Student: The target is a DUF5678 domain-containing protein from a Planctomycetota bacterium: MISAEFRANRQNFPEAELEKYRGHWVAFRADGRSIIAHAATIEDLQQRLAEQSHKPDEVVVERVLDEDSCLGAEEL
The starting nanobody, numbered sequentially rather than by an antibody scheme, is: QVKLEESGGGLVQAGGSLRLSCAASGSISDNTFMGWFRQAPGKEREFVADINVYTGYTYYADSVKGRFTIYRDNYKNTVYLQMNSLKPEDTAVYYCNAYVTSTGGEYWGQGTQVTVSS

Predicted starting complex, target first:
């Protein structure tokens, strides 16, 4: 569920905080206010979320893009 | 720019079923959610369902849980909304939506009418 609250908070999320996870997957709280877990692969992230007792529907996962990669996000 | 094309709307009797489709043109980012919102006359647009096109995780509004199912095709550029056990209160224009979390890019289809008669 991508709420309006998530969208606003994610778009205002500090770039410096995201840069710490470049090339990794992160899990945001459903409201978008904080990152609660990260891992190099989505499989490892899922395991870490389970270890923290977070259900998949309580988070929004995102791959943090590497600045050396071509940016394709605006294409969809 | 990305374009979204919905199809599958129509008129159906209460208790019936419809399947909506939404196809995206162009490349789809790993950080894309696709799904549907709906708007009935005189009401605000409301969330129905979405799916993370990369991971396949799905999310539903409480009003449609157990009746609607969202899923994606194997190429991850088309999402479907299977609507079962339709009720007159499901009558609305259904809009396909795509949202890219990493950029904030948001795209809307033009909408498809679903009408459920009693």
């Amino acid at each position: 569920m991508i709420s309006a609250e998530f969208r606003a908070n994610r778009q205002n999320f500090p770039e410096a905080e995201l840069e710490k996870y470049r090339g990794h997957w992160v899990a945001f709280r459903a409201d978008g206010r904080s990152i609660i877990a990260h891992a190099a692969t989505i499989e490892d992230l899922q395991q870490r979320l389970a270890e923290q007792s977070h259900k998949p529907d309580e988070v929004v996962v995102e791959r943090v893009l590497d600045e050396d990669s071509c940016l394709g996000a605006e294409e969809l | 720019q990305v374009k979204l094309e919905e199809s599958g709307g129509g008129l159906v009797q209460a208790g019936g079923s419809l399947r909506l489709s939404c196809a995206a043109s162009g490349s789809i980012s790993d950080n894309t959610f696709m799904g549907w919102f709906r708007q009935a006359p005189g009401k605000e647009r409301e969330f129905v369902a979405d799916i993370n096109v990369y991971t396949g995780y799905t999310y539903y509004a409480d009003s449609v849980k157990g009746r609607f199912t969202i899923y994606r095709d194997n190429y991850k550029n088309t999402v479907y909304l299977q609507m079962n056990s339709l009720k007159p209160e499901d009558t609305a224009v259904y809009y396909c939506n795509a949202y890219v979390t990493s950029t904030g890019g948001e795209y809307w289809g033009q909408g498809t009418q679903v009408t459920v008669s009693s």
How does it sit?

Tutor: All structures and outcomes here are computed predictions, with no binding measurements behind them. In CDR1, Asn31 and Phe33 lie against a target strand spanning Val60 to Arg63. CDR2 meets the target's Trp25, Ile42, Gln46, Pro56 and Asp57, while framework Phe47 covers its Met1. CDR3 faces the target helix carrying Phe6 and Arg7, where binder Glu106 forms a salt bridge with Arg7. Each candidate is compared with the parent sequence, the best design so far.

Student: If Ile28Leu were made, would binding suffer?

Tutor: No, it is predicted to hold steady. Neither side chain makes lasting target contact from this CDR1 position, so the parent stays.

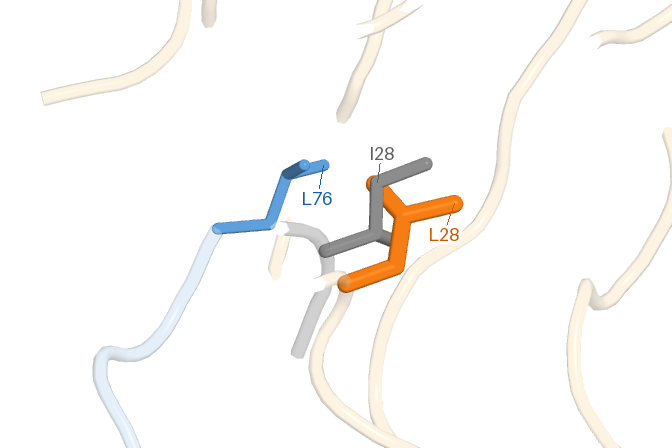
Ile28Leu near target Leu76, with the old side chain gray, the new one orange and target residues blue. Only one of the repeated predictions is pictured each time, with dashes for its possible hydrogen bonds; a bond that most other predictions lack is treated as absent in the text.

Student: Tell me what Asn31Glu does to affinity.

Tutor: It lowers predicted affinity. Asn31 rests against target Glu62 and Arg63 and hydrogen-bonds to the latter's backbone. Glutamate yields no reliable binding arrangement, perhaps because it is longer and cannot donate that bond.

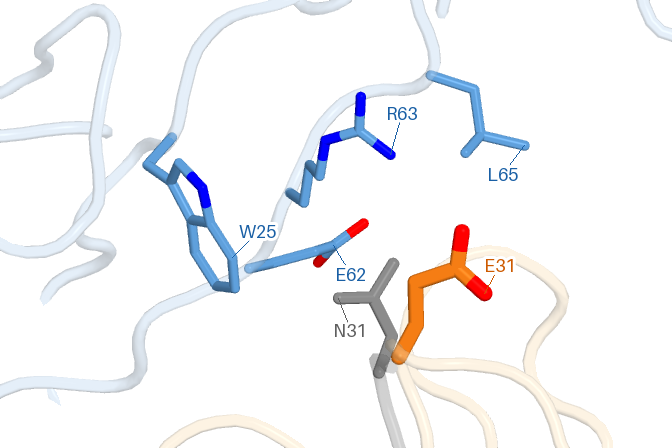
Asn31Glu with target Trp25, Glu62 and Arg63.

Student: Does Thr101Arg make the binder stickier?

Tutor: No, far less sticky in the prediction. Thr101 in CDR3 touches target Phe6 and hydrogen-bonds to Glu62 and, through its backbone, Gln11. With arginine the docking becomes uncertain; its bulk probably outweighs any attraction to Glu62.

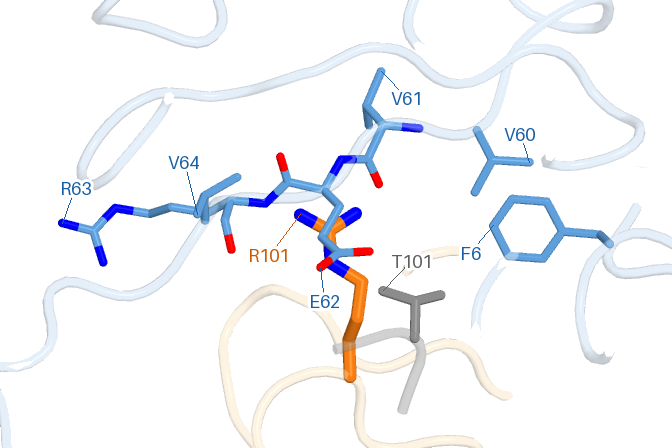
Thr101Arg laid onto the parent's pose, with target Phe6 and Glu62.

Student: Say whether Tyr54Val raises binding.

Tutor: It doesn't; predicted binding is flat, and the parent stays. Both residues lean on target Trp25 from CDR2, so a smaller nonpolar group seems sufficient.

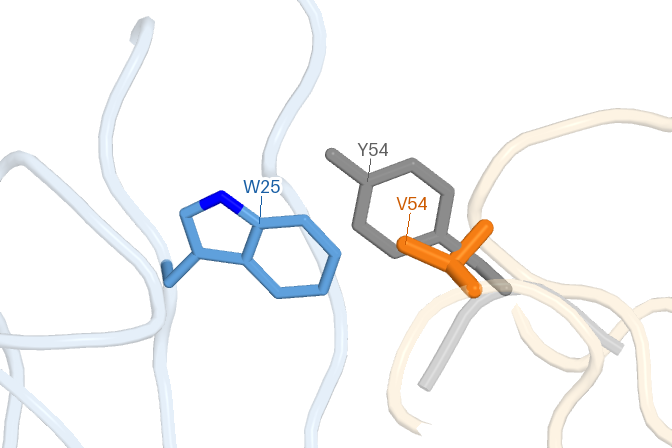
Tyr54Val beside target Trp25.

Student: How does Tyr99Val change affinity?

Tutor: It probably lowers it, the model says. Tyr99 in CDR3 lies against target Ile2 and Arg7. Valine gives no dependable pose and may be too short to span them.

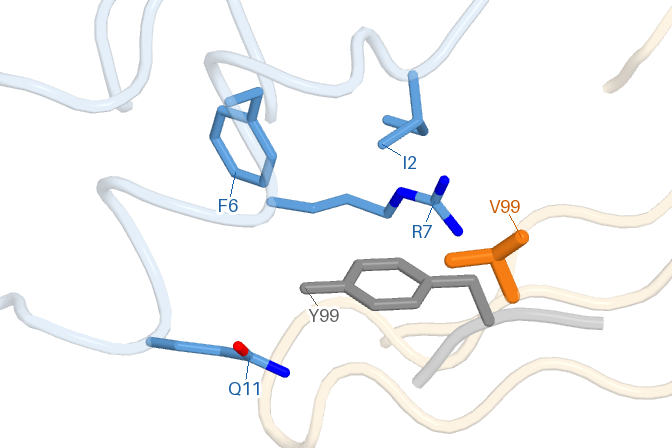
Tyr99Val with target Ile2, Phe6 and Arg7.

Student: Would Asp50Ser hurt binding?

Tutor: No, it is expected to hold steady. Asp50 in CDR2 only grazes target Met1 and Ile2, and serine grazes just Ile2. Binder Tyr99 picks up target Phe6, but the parent remains.

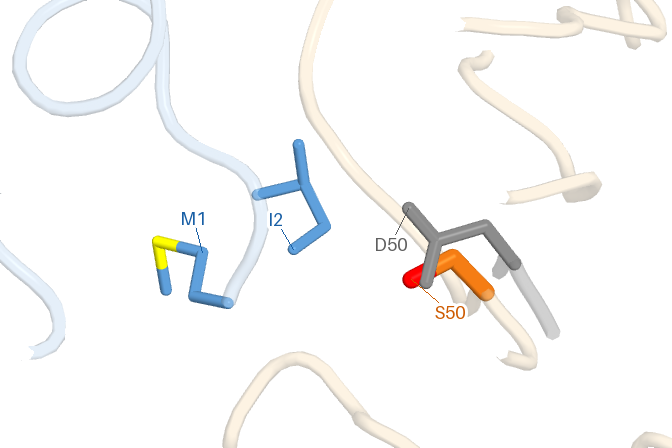
Asp50Ser near target Met1 and Ile2.

Student: What does Gly104Tyr do to affinity?

Tutor: It lowers computed affinity. Gly104 only brushes target Gln11, yet tyrosine leaves the complex uncertain. That faint contact doesn't explain the loss; CDR3 may need glycine's flexibility.

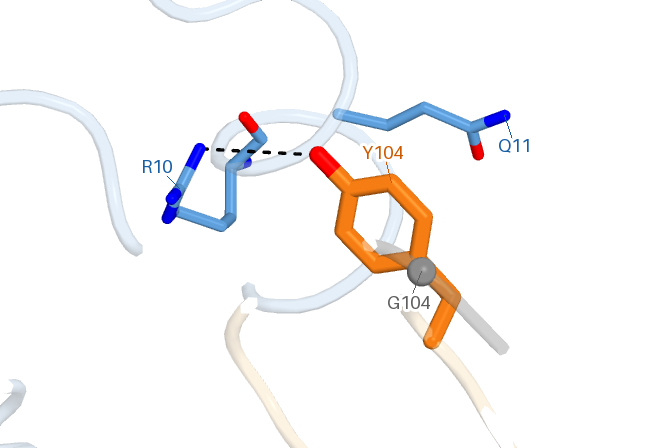
Gly104Tyr near target Arg10 and Gln11.

Student: Does Ser27Met/Ser102Phe make it stickier?

Tutor: No, it is modelled as less sticky. Ser27 in CDR1 has no stable target contact, and Ser102 in CDR3 skims target Arg10 and Glu62. The bulkier pair has no convincing placement, and neither mutation can be blamed alone.

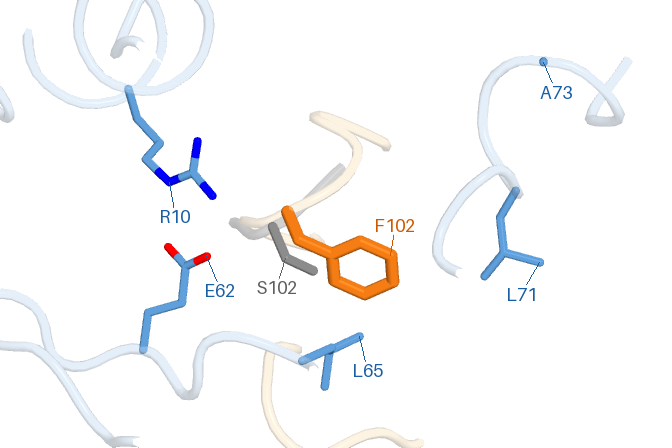
Ser102Phe with target Arg10, Glu62 and Leu65.

Student: Say whether Asn31Arg raises binding.

Tutor: It doesn't; it lowers predicted binding and leaves no trustworthy pose. Since both charges do poorly, asparagine's compact fit against target Glu62 and its bond to Arg63's backbone probably matter more than charge.

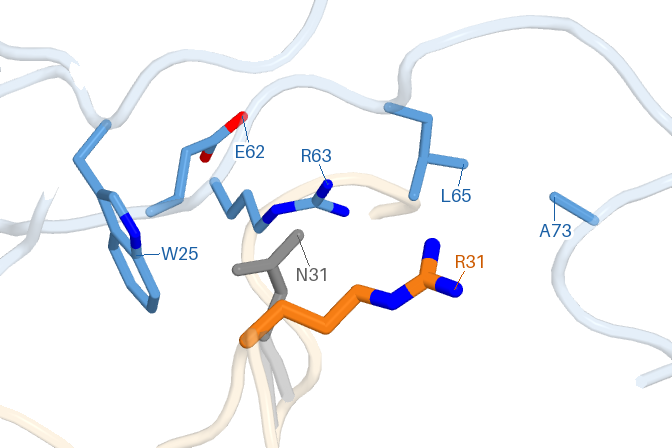
Asn31Arg with target Trp25, Glu62 and Arg63.

Student: How does Tyr99Asp change affinity?

Tutor: The prediction is a large drop, with no reliable docking. Aspartate might seem a partner for target Arg7, but it removes the ring covering that residue and Ile2, and likely puts charge against nonpolar surface.

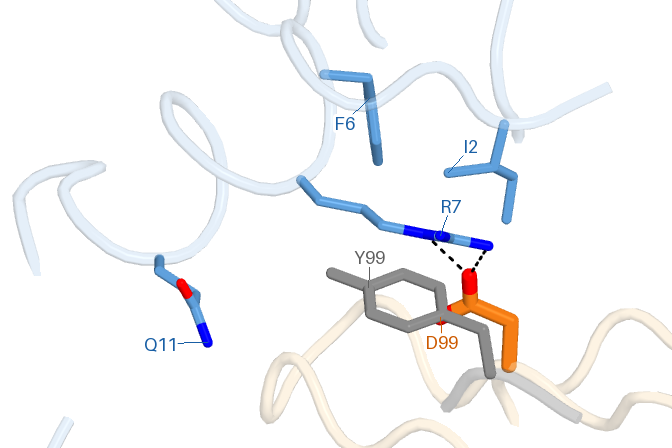
Tyr99Asp with target Ile2, Phe6 and Arg7.

Student: With Asn31Arg/Thr101Tyr, would binding suffer?

Tutor: Yes, severely, in the prediction. Both original residues contact target Glu62, and their replacements give no credible pose. The loss exceeds that of Asn31Arg alone, suggesting again that position 101 has little room.

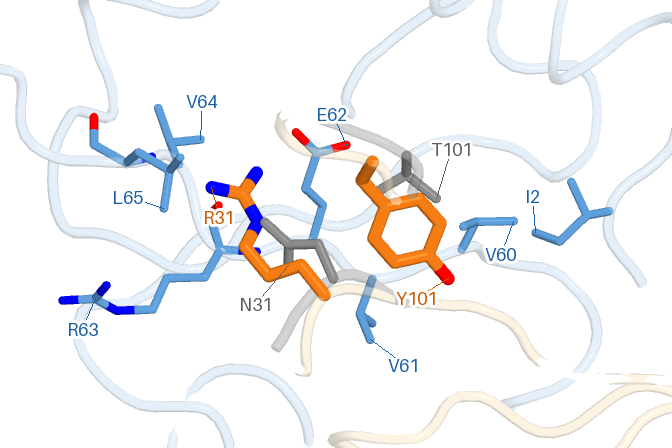
Asn31Arg/Thr101Tyr laid onto the parent's pose, with target Val60, Glu62 and Arg63.

Student: Tell me what Asn52Gln does to affinity.

Tutor: It raises predicted affinity, and this candidate becomes the parent sequence. Asn52 in CDR2 hardly reaches target Val61. Glutamine, one carbon longer, hydrogen-bonds to its backbone, apparently using a free polar group on the strand.

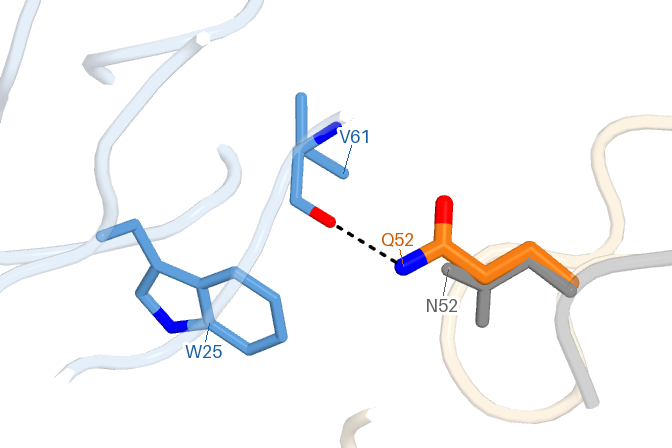
Asn52Gln with target Trp25 and Val61.

Student: Does Gln52Thr make it stickier?

Tutor: No, less sticky, as computed. Threonine loses the bond to target Val61 and keeps no regular contact, while binder Tyr57 stops packing against target Gln46. Reach seems important, so Gln52 stays.

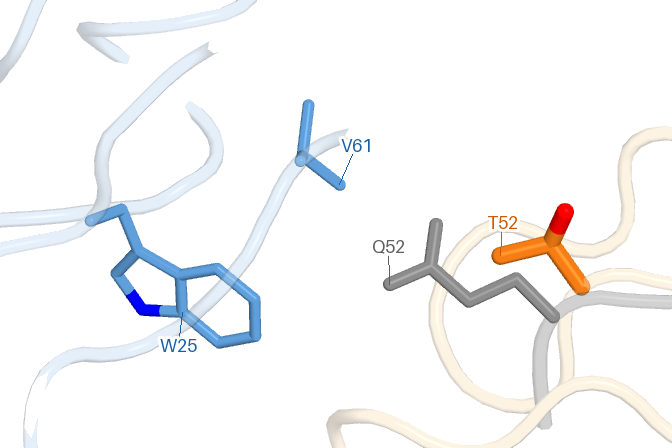
Gln52Thr with target Trp25 and Val61.

Student: Say whether Tyr57Trp raises binding.

Tutor: It does in the prediction, and is carried forward. Tyr57 in CDR2 touches and hydrogen-bonds to target Gln46. Tryptophan gives up that bond but spreads across Ile42, Gln46, Leu49 and Val61, a largely nonpolar patch that plausibly suits a broader ring. On the binder, Thr55 gains target Trp25, and Gln52 trades its Val61 hydrogen bond for packing.

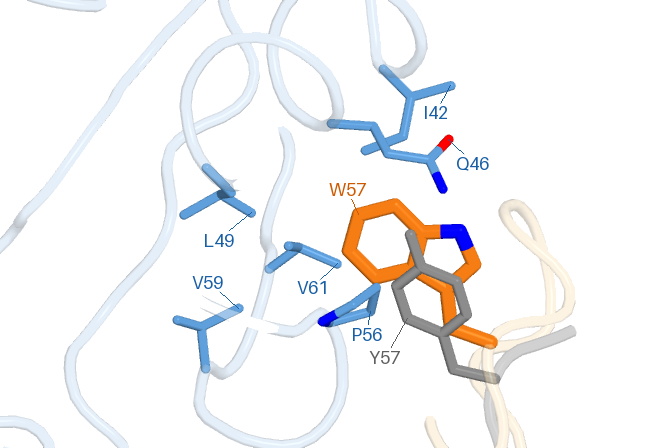
Tyr57Trp with target Ile42, Gln46, Leu49 and Val61.

Student: How does Tyr59Gln/Val100Thr change affinity?

Tutor: It probably raises it, by the model, and both mutations join the parent. In CDR2, Gln59 keeps tyrosine's contact with target Asp57 and swaps packing on Met1 for a bond to its backbone. In CDR3, Thr100 retains valine's contact with target Leu76 and adds a bond to that backbone. Binder Tyr99 and Thr101 gain hydrogen bonds to target Gln11, while Ser102 loses one to target Glu75. The new polar contacts may help, but neither mutation is tested alone.

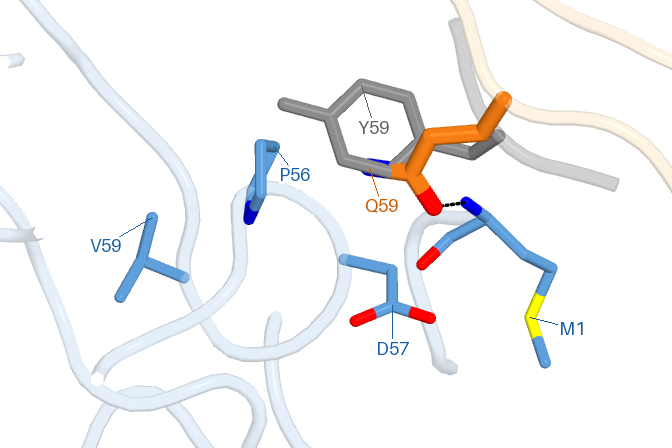
Tyr59Gln with target Met1, Pro56 and Asp57.

Student: If Phe33Tyr were made, would binding suffer?

Tutor: No, it is predicted to improve, giving a new parent. The ring still covers target Ile2 and Val60, and the added hydroxyl bonds to Val61's backbone, the likely benefit. Binder Ser102 also settles against target Glu62, although Ser29 loses its hold on target Glu75 and Tyr99 its bond to Gln11.

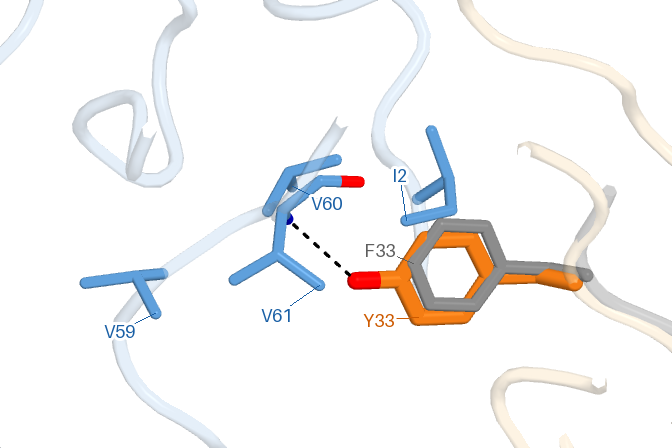
Phe33Tyr with target Ile2, Val60 and Val61.

Student: What does Thr103Ser do to affinity?

Tutor: It leaves predicted affinity about unchanged. Both CDR3 residues merely skirt the target's tail near Leu76. Binder Ser102 regains its bond to target Glu75, but Thr103 stays.

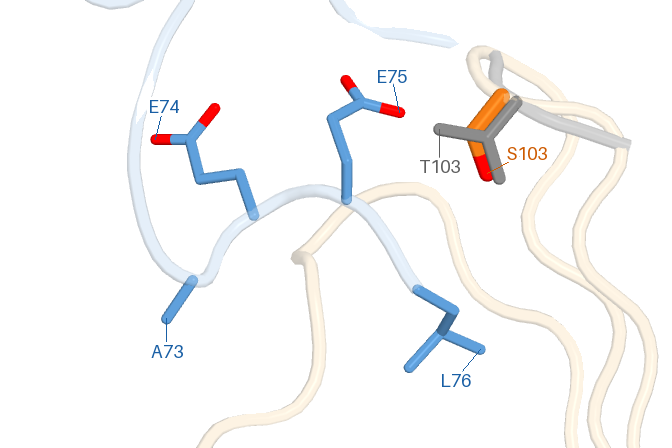
Thr103Ser near target Ala73, Glu74, Glu75 and Leu76.

Student: Does Tyr99Gly make it stickier?

Tutor: No, less sticky in the model. Tyrosine now covers target Ile2, Phe6 and Arg7, whereas glycine scarcely meets Ile2 and Arg7. Binder Gln59 loses its Met1 bond and Ser102 its Glu62 contact. New packing by binder Ile28 on target Leu76 and Glu106 on Arg7 apparently cannot compensate.

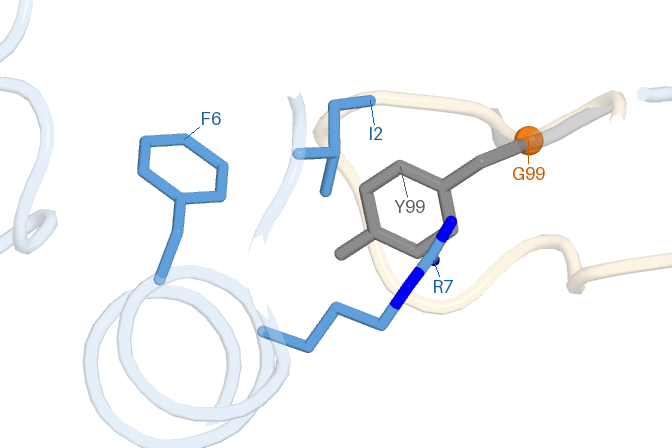
Tyr99Gly with target Ile2, Phe6 and Arg7.

Student: Which design comes out best?

Tutor: The one carrying Phe33Tyr/Asn52Gln/Tyr57Trp/Tyr59Gln/Val100Thr, with a confidently modelled interface and far better predicted binding than the start: QVKLEESGGGLVQAGGSLRLSCAASGSISDNTYMGWFRQAPGKEREFVADIQVYTGWTQYADSVKGRFTIYRDNYKNTVYLQMNSLKPEDTAVYYCNAYTTSTGGEYWGQGTQVTVSS

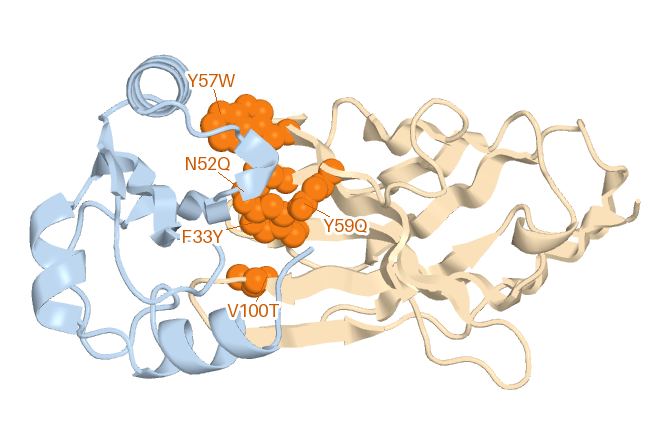
The final complex, with the target pale blue, the binder pale orange and mutated side chains as orange spheres.

Student: What does this target want from a binder?

Tutor: The predictions favor aromatic rings on its nonpolar patches: binder Trp57 over target Ile42, Leu49 and Val61, Tyr99 over Ile2, Phe6 and Arg7, and Tyr33 over Ile2 and Val60. They also favor neutral polar groups that reach target backbone, as Asn31 does at Arg63 and Tyr33 at Val61. Position 52 prefers glutamine's length, and compact Thr101 suits the space by target Phe6 and Glu62. Gln59 and Thr100 are supported only as a pair.

Positions 28, 50, 54 and 103 tolerate the substitutions tried. The predictions argue against long charged residues at 31, bulk at 101 or 104, the Met27/Phe102 combination, and shrinking Tyr99, especially to aspartate.